The target is a bacterial DUF2007 domain-containing protein, with this sequence: MKRIFTGPSLEAKRLCAELMEIGIRPVERSDHNSSVMGGFTASIPDQVMLFITEEQFEKAAPIINAFMQEQQG

The starting binder is an antibody Fv: VH: QVQLVQSGAEVKKPGASVKVSCKASGYTFTSRIVNWVRQAPGQGLEWMGWILTYAGATNYAQKVQGRVTMTADTSTSTAYMDLRSLRSDDTAVYYCARRESDDDDDDDDFKIVWGQGTTVTVSS VL: DIVMTQTPLSLSVTPGQPASISCKSSQSLLDDTGYNQLYWYLQKPGQPPQLLIYEASNRTSGVPDRFSGSGSGTDFTLKISRVEAEDVGIYYCMQLKSVHYTFGQGTKVEIK

Predicted starting complex, target first:
Amino acid sequence: MKRIFTGPSLEAKRLCAELMEIGIRPVERSDHNSSVMGGFTASIPDQVMLFITEEQFEKAAPIINAFMQEQQG
Amino acid sequence: QVQLVQSGAEVKKPGASVKVSCKASGYTFTSRIVNWVRQAPGQGLEWMGWILTYAGATNYAQKVQGRVTMTADTSTSTAYMDLRSLRSDDTAVYYCARRESDDDDDDDDFKIVWGQGTTVTVSS
Amino acid sequence: DIVMTQTPLSLSVTPGQPASISCKSSQSLLDDTGYNQLYWYLQKPGQPPQLLIYEASNRTSGVPDRFSGSGSGTDFTLKISRVEAEDVGIYYCMQLKSVHYTFGQGTKVEIK
Repeated sequence: MKRIFTGPSLEAKRLCAELMEIGIRPVERSDHNSSVMGGFTASIPDQVMLFITEEQFEKAAPIINAFMQEQQG
Repeated sequence: QVQLVQSGAEVKKPGASVKVSCKASGYTFTSRIVNWVRQAPGQGLEWMGWILTYAGATNYAQKVQGRVTMTADTSTSTAYMDLRSLRSDDTAVYYCARRESDDDDDDDDFKIVWGQGTTVTVSS
Repeated sequence: DIVMTQTPLSLSVTPGQPASISCKSSQSLLDDTGYNQLYWYLQKPGQPPQLLIYEASNRTSGVPDRFSGSGSGTDFTLKISRVEAEDVGIYYCMQLKSVHYTFGQGTKVEIK
């Protein structure tokens, strides 16, 4: 497994949605053991990690690279 | 509420090129991927490729590799598919398709919006 | 490319009766994270395709629960528990496992 993202859950959902369009559903991990964030808004966990396999990375790389460039802007 | 509007029908001769447009209207997409799919008369669906509109990255089906160019103009929310060196077996309806996110609380919902199709006829 | 084979290629069904469509792939569509990259589309007469099922078994929003997808690896099934008039059209399976996506040949569903 290769970690492709660490950050806010909203951004993780955006990246996951694009990868699912190309047939890749990343594995999600967070410090709060929640793969689905509830409607809880007080002290929201802001670190979600996304993982894909090494085999999937070549297919996903254009989407991941474009997403990370947008984050830098 | 979300619509993809494609350019009108085209009639071409063998050896010519065609450029089909696909304009998004009435919404903001969360996905930048546009797929192109064609369907010859009386035949099944054939995937042609996709473009990642913001970055311009592309992935083309092997059958059309070298003859197709997919582009996008993000300022007009329009994607383009240019198919060159047309042959009679390129006669088809050409569709664009994009994922729509219609609820930011439903990350398992997978909704695809399709354009109305563009008929391209290649005949001598 | 991964070859997708649908059977039957045509179905004629009495309204209210079930229908079942098989899709077989030349390679496994199960990815390393446990998801089958298999999608079902319906193309109604004169319309563009519409997605029914993603990842083999998940219905898209707005798709009636009489539609269900099942299977894993290389063998997949779409079932319609009670066929209605609006279900007529051509059903396609599609794989997104490989870099180049492919569809099955389609299964035409008609009402008797």

Numbering runs sequentially along each chain. Binder residues are marked VH or VL, and all others belong to the target. Every structure and every change in binding described here is computed, and none has been measured.

The site centres on a target helix carrying Ala17, Glu18, Met20, Glu21 and Ile22, followed by a loop with Gly23 and Arg25. A second helical stretch adds Lys59, Ile63 and Glu70. In the starting model, VH covers most of the helical surface, while VL meets the loop and Lys59.

The first mutant changes VH arginine 32 to histidine, and it is predicted to bind worse than the starting design. The arginine forms salt bridges with the target's Glu18 and Glu70 and rests against Ala66. Histidine manages only a hydrogen bond to Glu18. Being shorter and mostly uncharged, it is probably a poor way to span these acidic side chains.

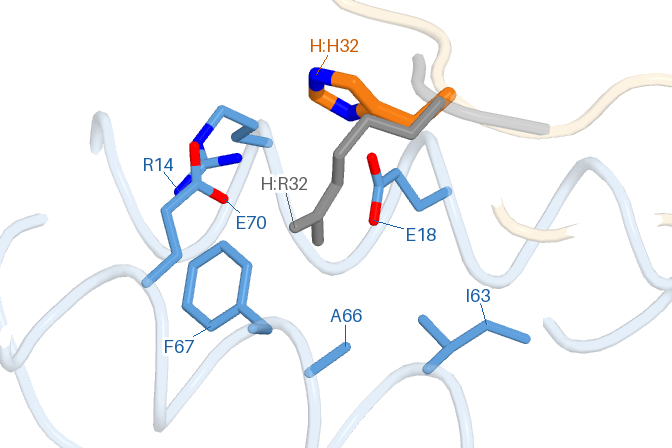
VH arginine 32 to histidine, with the old side chain in gray, the new one in orange, and target residues including Glu18, Ala66 and Glu70 in blue. The close-ups each come from a single predicted structure, whose polar contacts are dashed; the description keeps to bonds found in a majority of the models.

The next mutant combines VH threonine 30 to valine, VL glutamate 55 to lysine and VL leucine 96 to glycine. Predicted binding is greatly reduced. No reliable pose emerges, so only the old contacts offer clues. VL Glu55 pairs with the target's Arg25, which a lysine would likely repel. VL Leu96 lies against Ile22 and Gly23, and glycine has no side chain to fill that space. VH Thr30 only grazes Glu18, but no edit can be singled out.

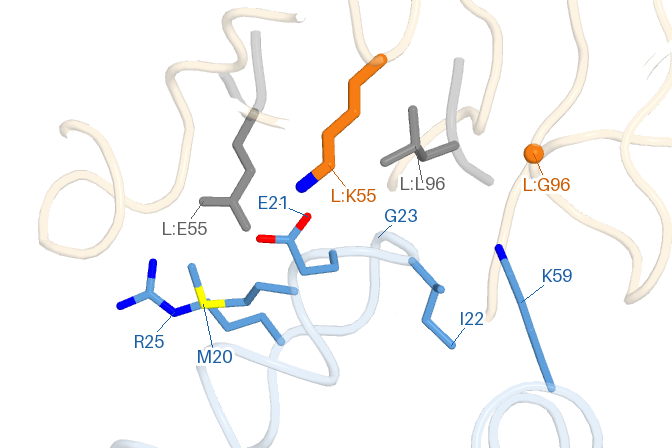
VL leucine 96 to glycine and VL glutamate 55 to lysine, near target Ile22, Gly23, Arg25 and Lys59.

Changing VH phenylalanine 110 to asparagine is expected to reduce affinity. The ring, in CDR-H3, sits against the target's Met20 and Glu21, whereas asparagine finds no lasting contact. VH Arg99 gains a salt bridge to Glu21, but this apparently does not repay the loss of nonpolar packing.

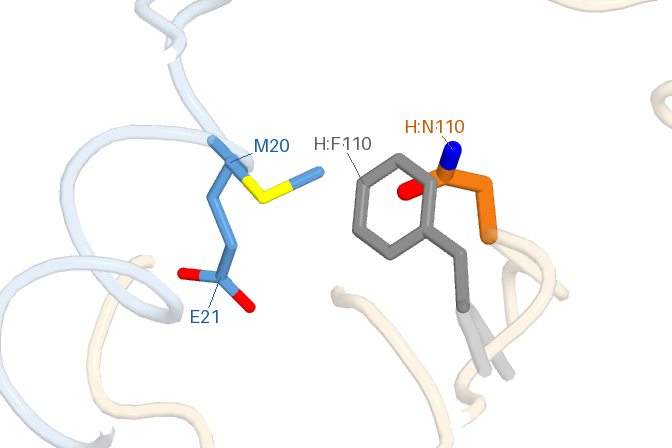
VH phenylalanine 110 to asparagine, beside target Met20 and Glu21.

With VH leucine 52 to glutamine, VL leucine 96 to tyrosine and VL lysine 97 to leucine together, predicted affinity decreases sharply. The model cannot place this mutant with confidence. VH Leu52 normally covers the target's Pro62 and Ile63, a nonpolar patch that may suit glutamine poorly. Tyrosine may be too bulky where VL Leu96 meets Ile22 and Gly23, while VL Lys97 has only a marginal contact with Lys59 to lose.

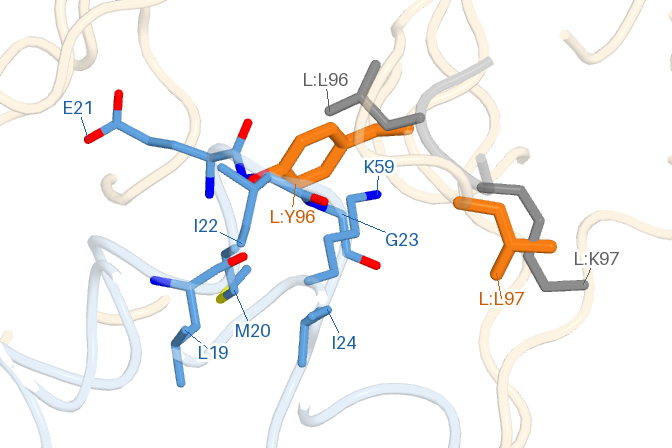
VL leucine 96 to tyrosine and VL lysine 97 to leucine, overlaid on the earlier pose near target Ile22, Gly23 and Lys59.

A mutant with VL tyrosine 35 to glutamine is predicted to bind much worse. This CDR-L1 tyrosine lies against the target's Arg25, and without it the pose is uncertain. An aromatic ring offers arginine a broad, flat surface, which a flexible amide probably cannot replace.

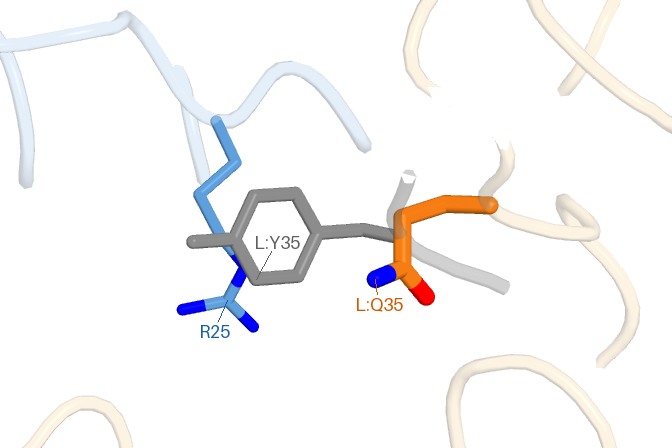
VL tyrosine 35 to glutamine, beside target Arg25.

In the same loop, VL glutamine 37 to arginine strongly reduces predicted binding. The glutamine fits against the target's Gly23 and hydrogen bonds to its backbone. The mutant gives no dependable structure to inspect. Arginine may be too long for such a close approach, and it would bring a positive charge near Arg25.

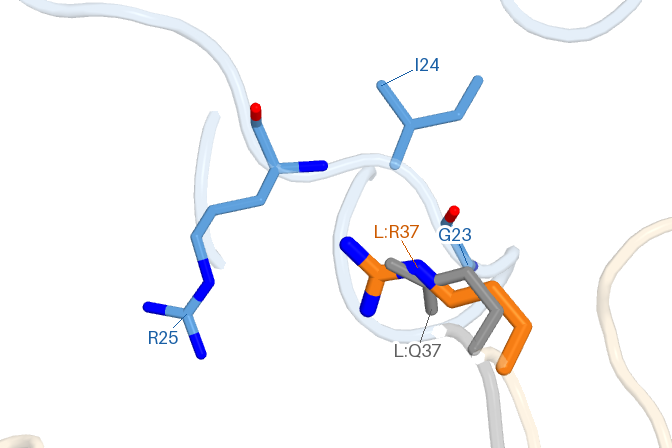
VL glutamine 37 to arginine, with target Gly23, Ile24 and Arg25.

Another mutant carries VH arginine 32 to tyrosine, VL aspartate 31 to threonine, VL aspartate 32 to glutamate and VL serine 98 to tyrosine. Predicted affinity decreases by a wide margin, and the pose is unresolved. Tyrosine cannot make the salt bridges of VH Arg32, and glutamate at VL 32 retains a negative charge that starts out close to the target's Glu55. VL Ser98 has a backbone hydrogen bond to Lys59, and VL Asp31 hardly reaches the target. The lost salt bridges plausibly contribute, though the edits cannot be separated.

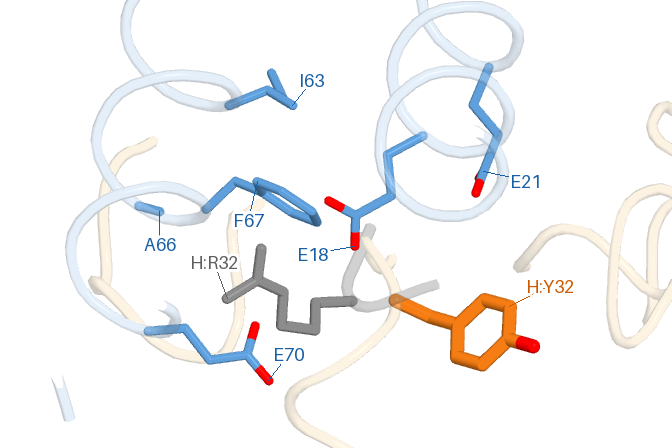
VH arginine 32 to tyrosine, overlaid on the earlier pose near target Glu18, Ala66 and Glu70.

Combining VH serine 31 to asparagine, VH isoleucine 33 to arginine and VL glutamine 37 to asparagine is expected to reduce affinity greatly. Beforehand, VH Ser31 hydrogen bonds to the target's Glu21, and VH Ile33 rests on Glu18 and Glu21. Arginine has a suitable charge for those neighbours but may lack room, and asparagine at VL 37 may fall short of Gly23. Without a trustworthy pose, both ideas remain guesses.

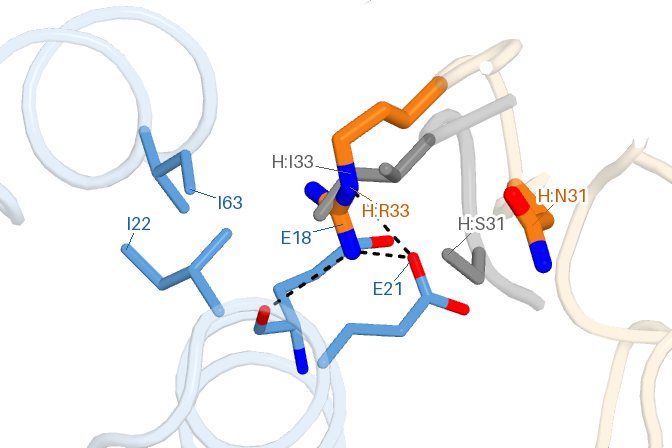
VH isoleucine 33 to arginine and VH serine 31 to asparagine, with target Glu18, Glu21, Ile22 and Ile63.

For VH arginine 99 to phenylalanine, predicted binding is reduced. This CDR-H3 arginine lies along the target's Ala17 and Glu21 and hydrogen bonds to the Ala17 backbone. Phenylalanine keeps only the Glu21 contact, since its ring cannot donate that bond. VH Tyr54 picks up Ala66 and Phe67, but other VH contacts with Glu18 and Ile63 disappear, suggesting a less favorable fit overall.

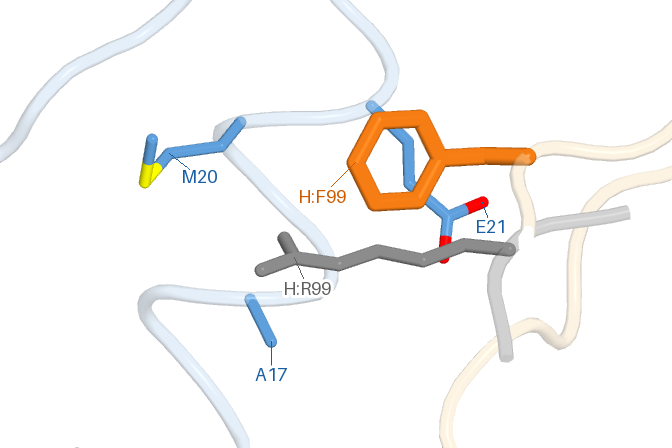
VH arginine 99 to phenylalanine, with target Ala17, Met20 and Glu21.

The edit of VL tyrosine 35 to arginine gives a mutant predicted to bind worse than the starting design, which is still the best design so far. Its placement is uncertain, but it trades the ring beside the target's Arg25 for a like charge. As with glutamine here, losing the aromatic surface is a likely cost.

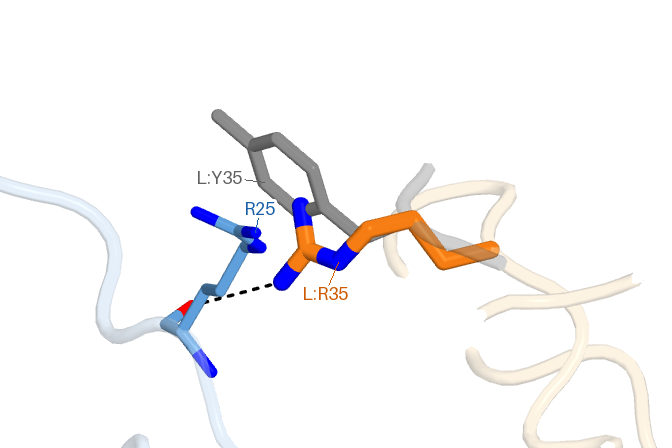
VL tyrosine 35 to arginine, beside target Arg25.

With VH isoleucine 33 to asparagine, predicted affinity increases. Isoleucine simply rests against the target's Glu18 and Glu21, whereas asparagine hydrogen bonds to Glu21 through both side chain and backbone. Its neighbours adjust: VH Arg32 moves a salt bridge from Glu18 to Glu21, VH Tyr54 bonds to Glu18, and VH Ser31 releases Glu21. A compact donor seems to suit this acidic spot, and the mutant becomes the best design so far.

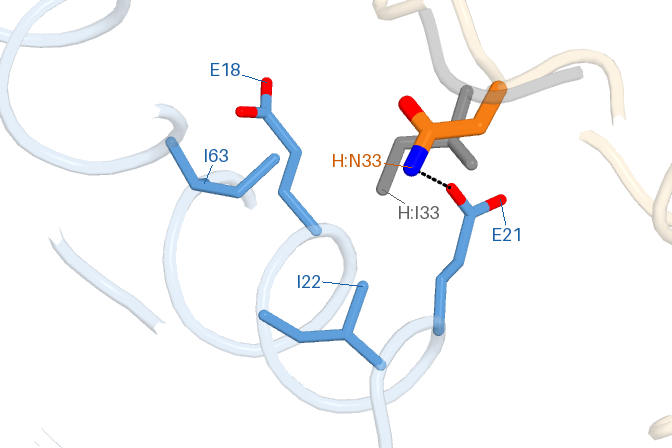
VH isoleucine 33 to asparagine, with target Glu18, Glu21, Ile22 and Ile63.

On that background, a mutant adds VH aspartate 104 to glutamate, VL tyrosine 35 to valine and VL tyrosine 101 to isoleucine. It is predicted to bind far worse. VH Asp104 touches the target's Ala17 and forms a salt bridge with Arg14, while VL Tyr101 only brushes Glu21 and Ile22. The new contacts cannot be modelled reliably. Removing VL Tyr35 from Arg25 is a reasonable suspect given the single edits there, though the other edits may also matter.

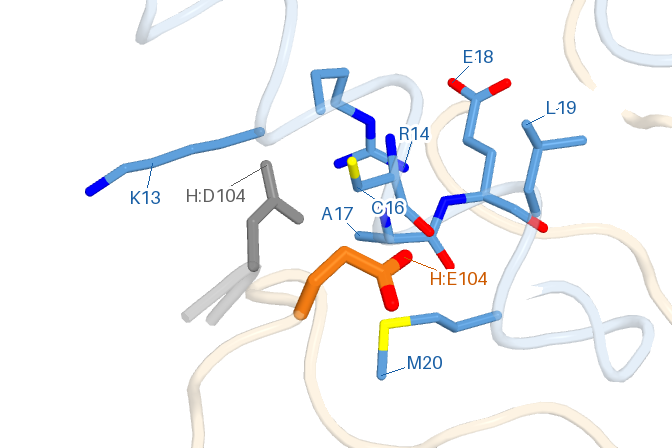
VH aspartate 104 to glutamate, overlaid on the earlier pose near target Lys13, Arg14 and Ala17.

The next mutant combines VH asparagine 33 to isoleucine, VH aspartate 107 to proline and VL valine 99 to tyrosine. Predicted binding is improved. The restored isoleucine contacts the target's Glu18, Glu21 and Ile63, and VH Arg32 returns to Glu18. Proline gives up the aspartate's Met20 contact and Arg25 salt bridge to lie against Lys13 and Cys16, perhaps also stiffening CDR-H3. VL Tyr99 meets Lys59, as the valine does.

This is now the best design so far. It differs from the start only by VH Pro107 and VL Tyr99, so that pair appears helpful, although their separate shares are unknown.

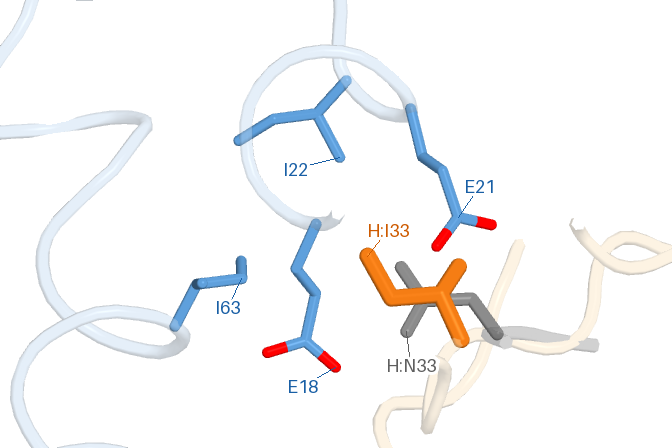
VH asparagine 33 to isoleucine, with target Glu18, Glu21, Ile22 and Ile63.

Changing VH isoleucine 33 to leucine leaves predicted binding essentially unchanged. Leucine only skims the target's Glu21, Ile22 and Ile63, in place of isoleucine's firmer packing. Elsewhere, VH Pro107 gains Ala17 and VL Tyr101 loses Ile22. The position seems to tolerate several side chains of similar size, and isoleucine stays.

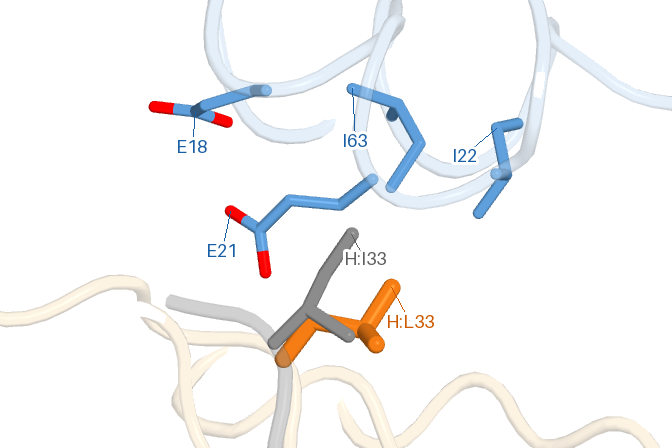
VH isoleucine 33 to leucine, with target Glu18, Glu21, Ile22 and Ile63.

Together, VH aspartate 105 to serine, VH aspartate 108 to asparagine, VH phenylalanine 110 to tryptophan and VL tyrosine 101 to asparagine are expected to enhance affinity. Tryptophan keeps the contacts with the target's Met20 and Glu21 and extends to Ala17. Serine exchanges a salt bridge with Arg14 for packing against Lys13 and Ala17. VH Asn108 loses the aspartate's bridge to Arg25, and VL Asn101 leaves Ile22. Meanwhile, VH Arg99 gains a salt bridge to Glu21 and VH Pro107 reaches Met20.

Better coverage of the helix may outweigh the lost charge pairs, but no one edit can take the credit. All four are carried forward.

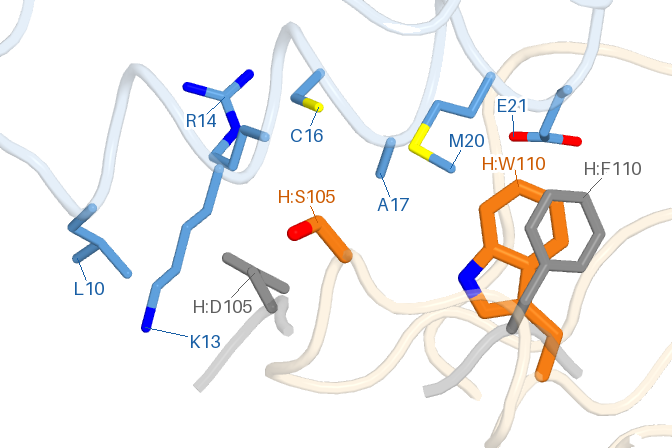
VH phenylalanine 110 to tryptophan and VH aspartate 105 to serine, with target Lys13, Arg14, Ala17, Met20 and Glu21.

That mutant is the best design overall: VH: QVQLVQSGAEVKKPGASVKVSCKASGYTFTSRIVNWVRQAPGQGLEWMGWILTYAGATNYAQKVQGRVTMTADTSTSTAYMDLRSLRSDDTAVYYCARRESDDDSDPNDWKIVWGQGTTVTVSS VL: DIVMTQTPLSLSVTPGQPASISCKSSQSLLDDTGYNQLYWYLQKPGQPPQLLIYEASNRTSGVPDRFSGSGSGTDFTLKISRVEAEDVGIYYCMQLKSYHNTFGQGTKVEIK

It carries VH Ser105, Pro107, Asn108 and Trp110, along with VL Tyr99 and Asn101. It is predicted to bind far better than the starting design, and its interface is modelled with confidence.

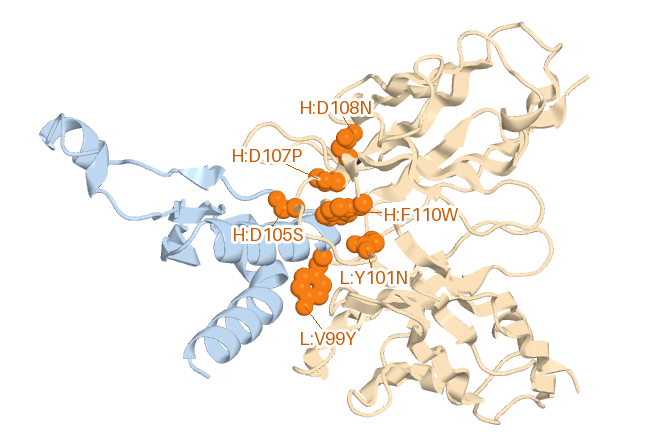
The whole final complex, with the target in pale blue, the binder in pale orange, and side chains that differ from the start as orange spheres.

Against this target, the predictions favor arginines facing the acidic helical surface: VH 32 for Glu18 and Glu70, and VH 99 for Glu21. They favor a large aromatic at VH 110 over Met20, and a medium-sized residue at VH 33, either nonpolar or hydrogen bonding. At the target's loop, they favor tyrosine at VL 35 against Arg25 and glutamine at VL 37 for the Gly23 backbone.

The evidence is less direct for positions changed only in groups. It supports keeping VL Glu55 opposite Arg25 and leucines at VH 52 and VL 96 against Ile63 and Ile22. It also supports a less acidic CDR-H3 containing VH Pro107, alongside VL Tyr99 near Glu58 and Lys59. The edits to avoid are those that remove the rings at VL 35 or VH 110, replace the arginines at VH 32 or VH 99, or put positive charge beside the target's Arg25.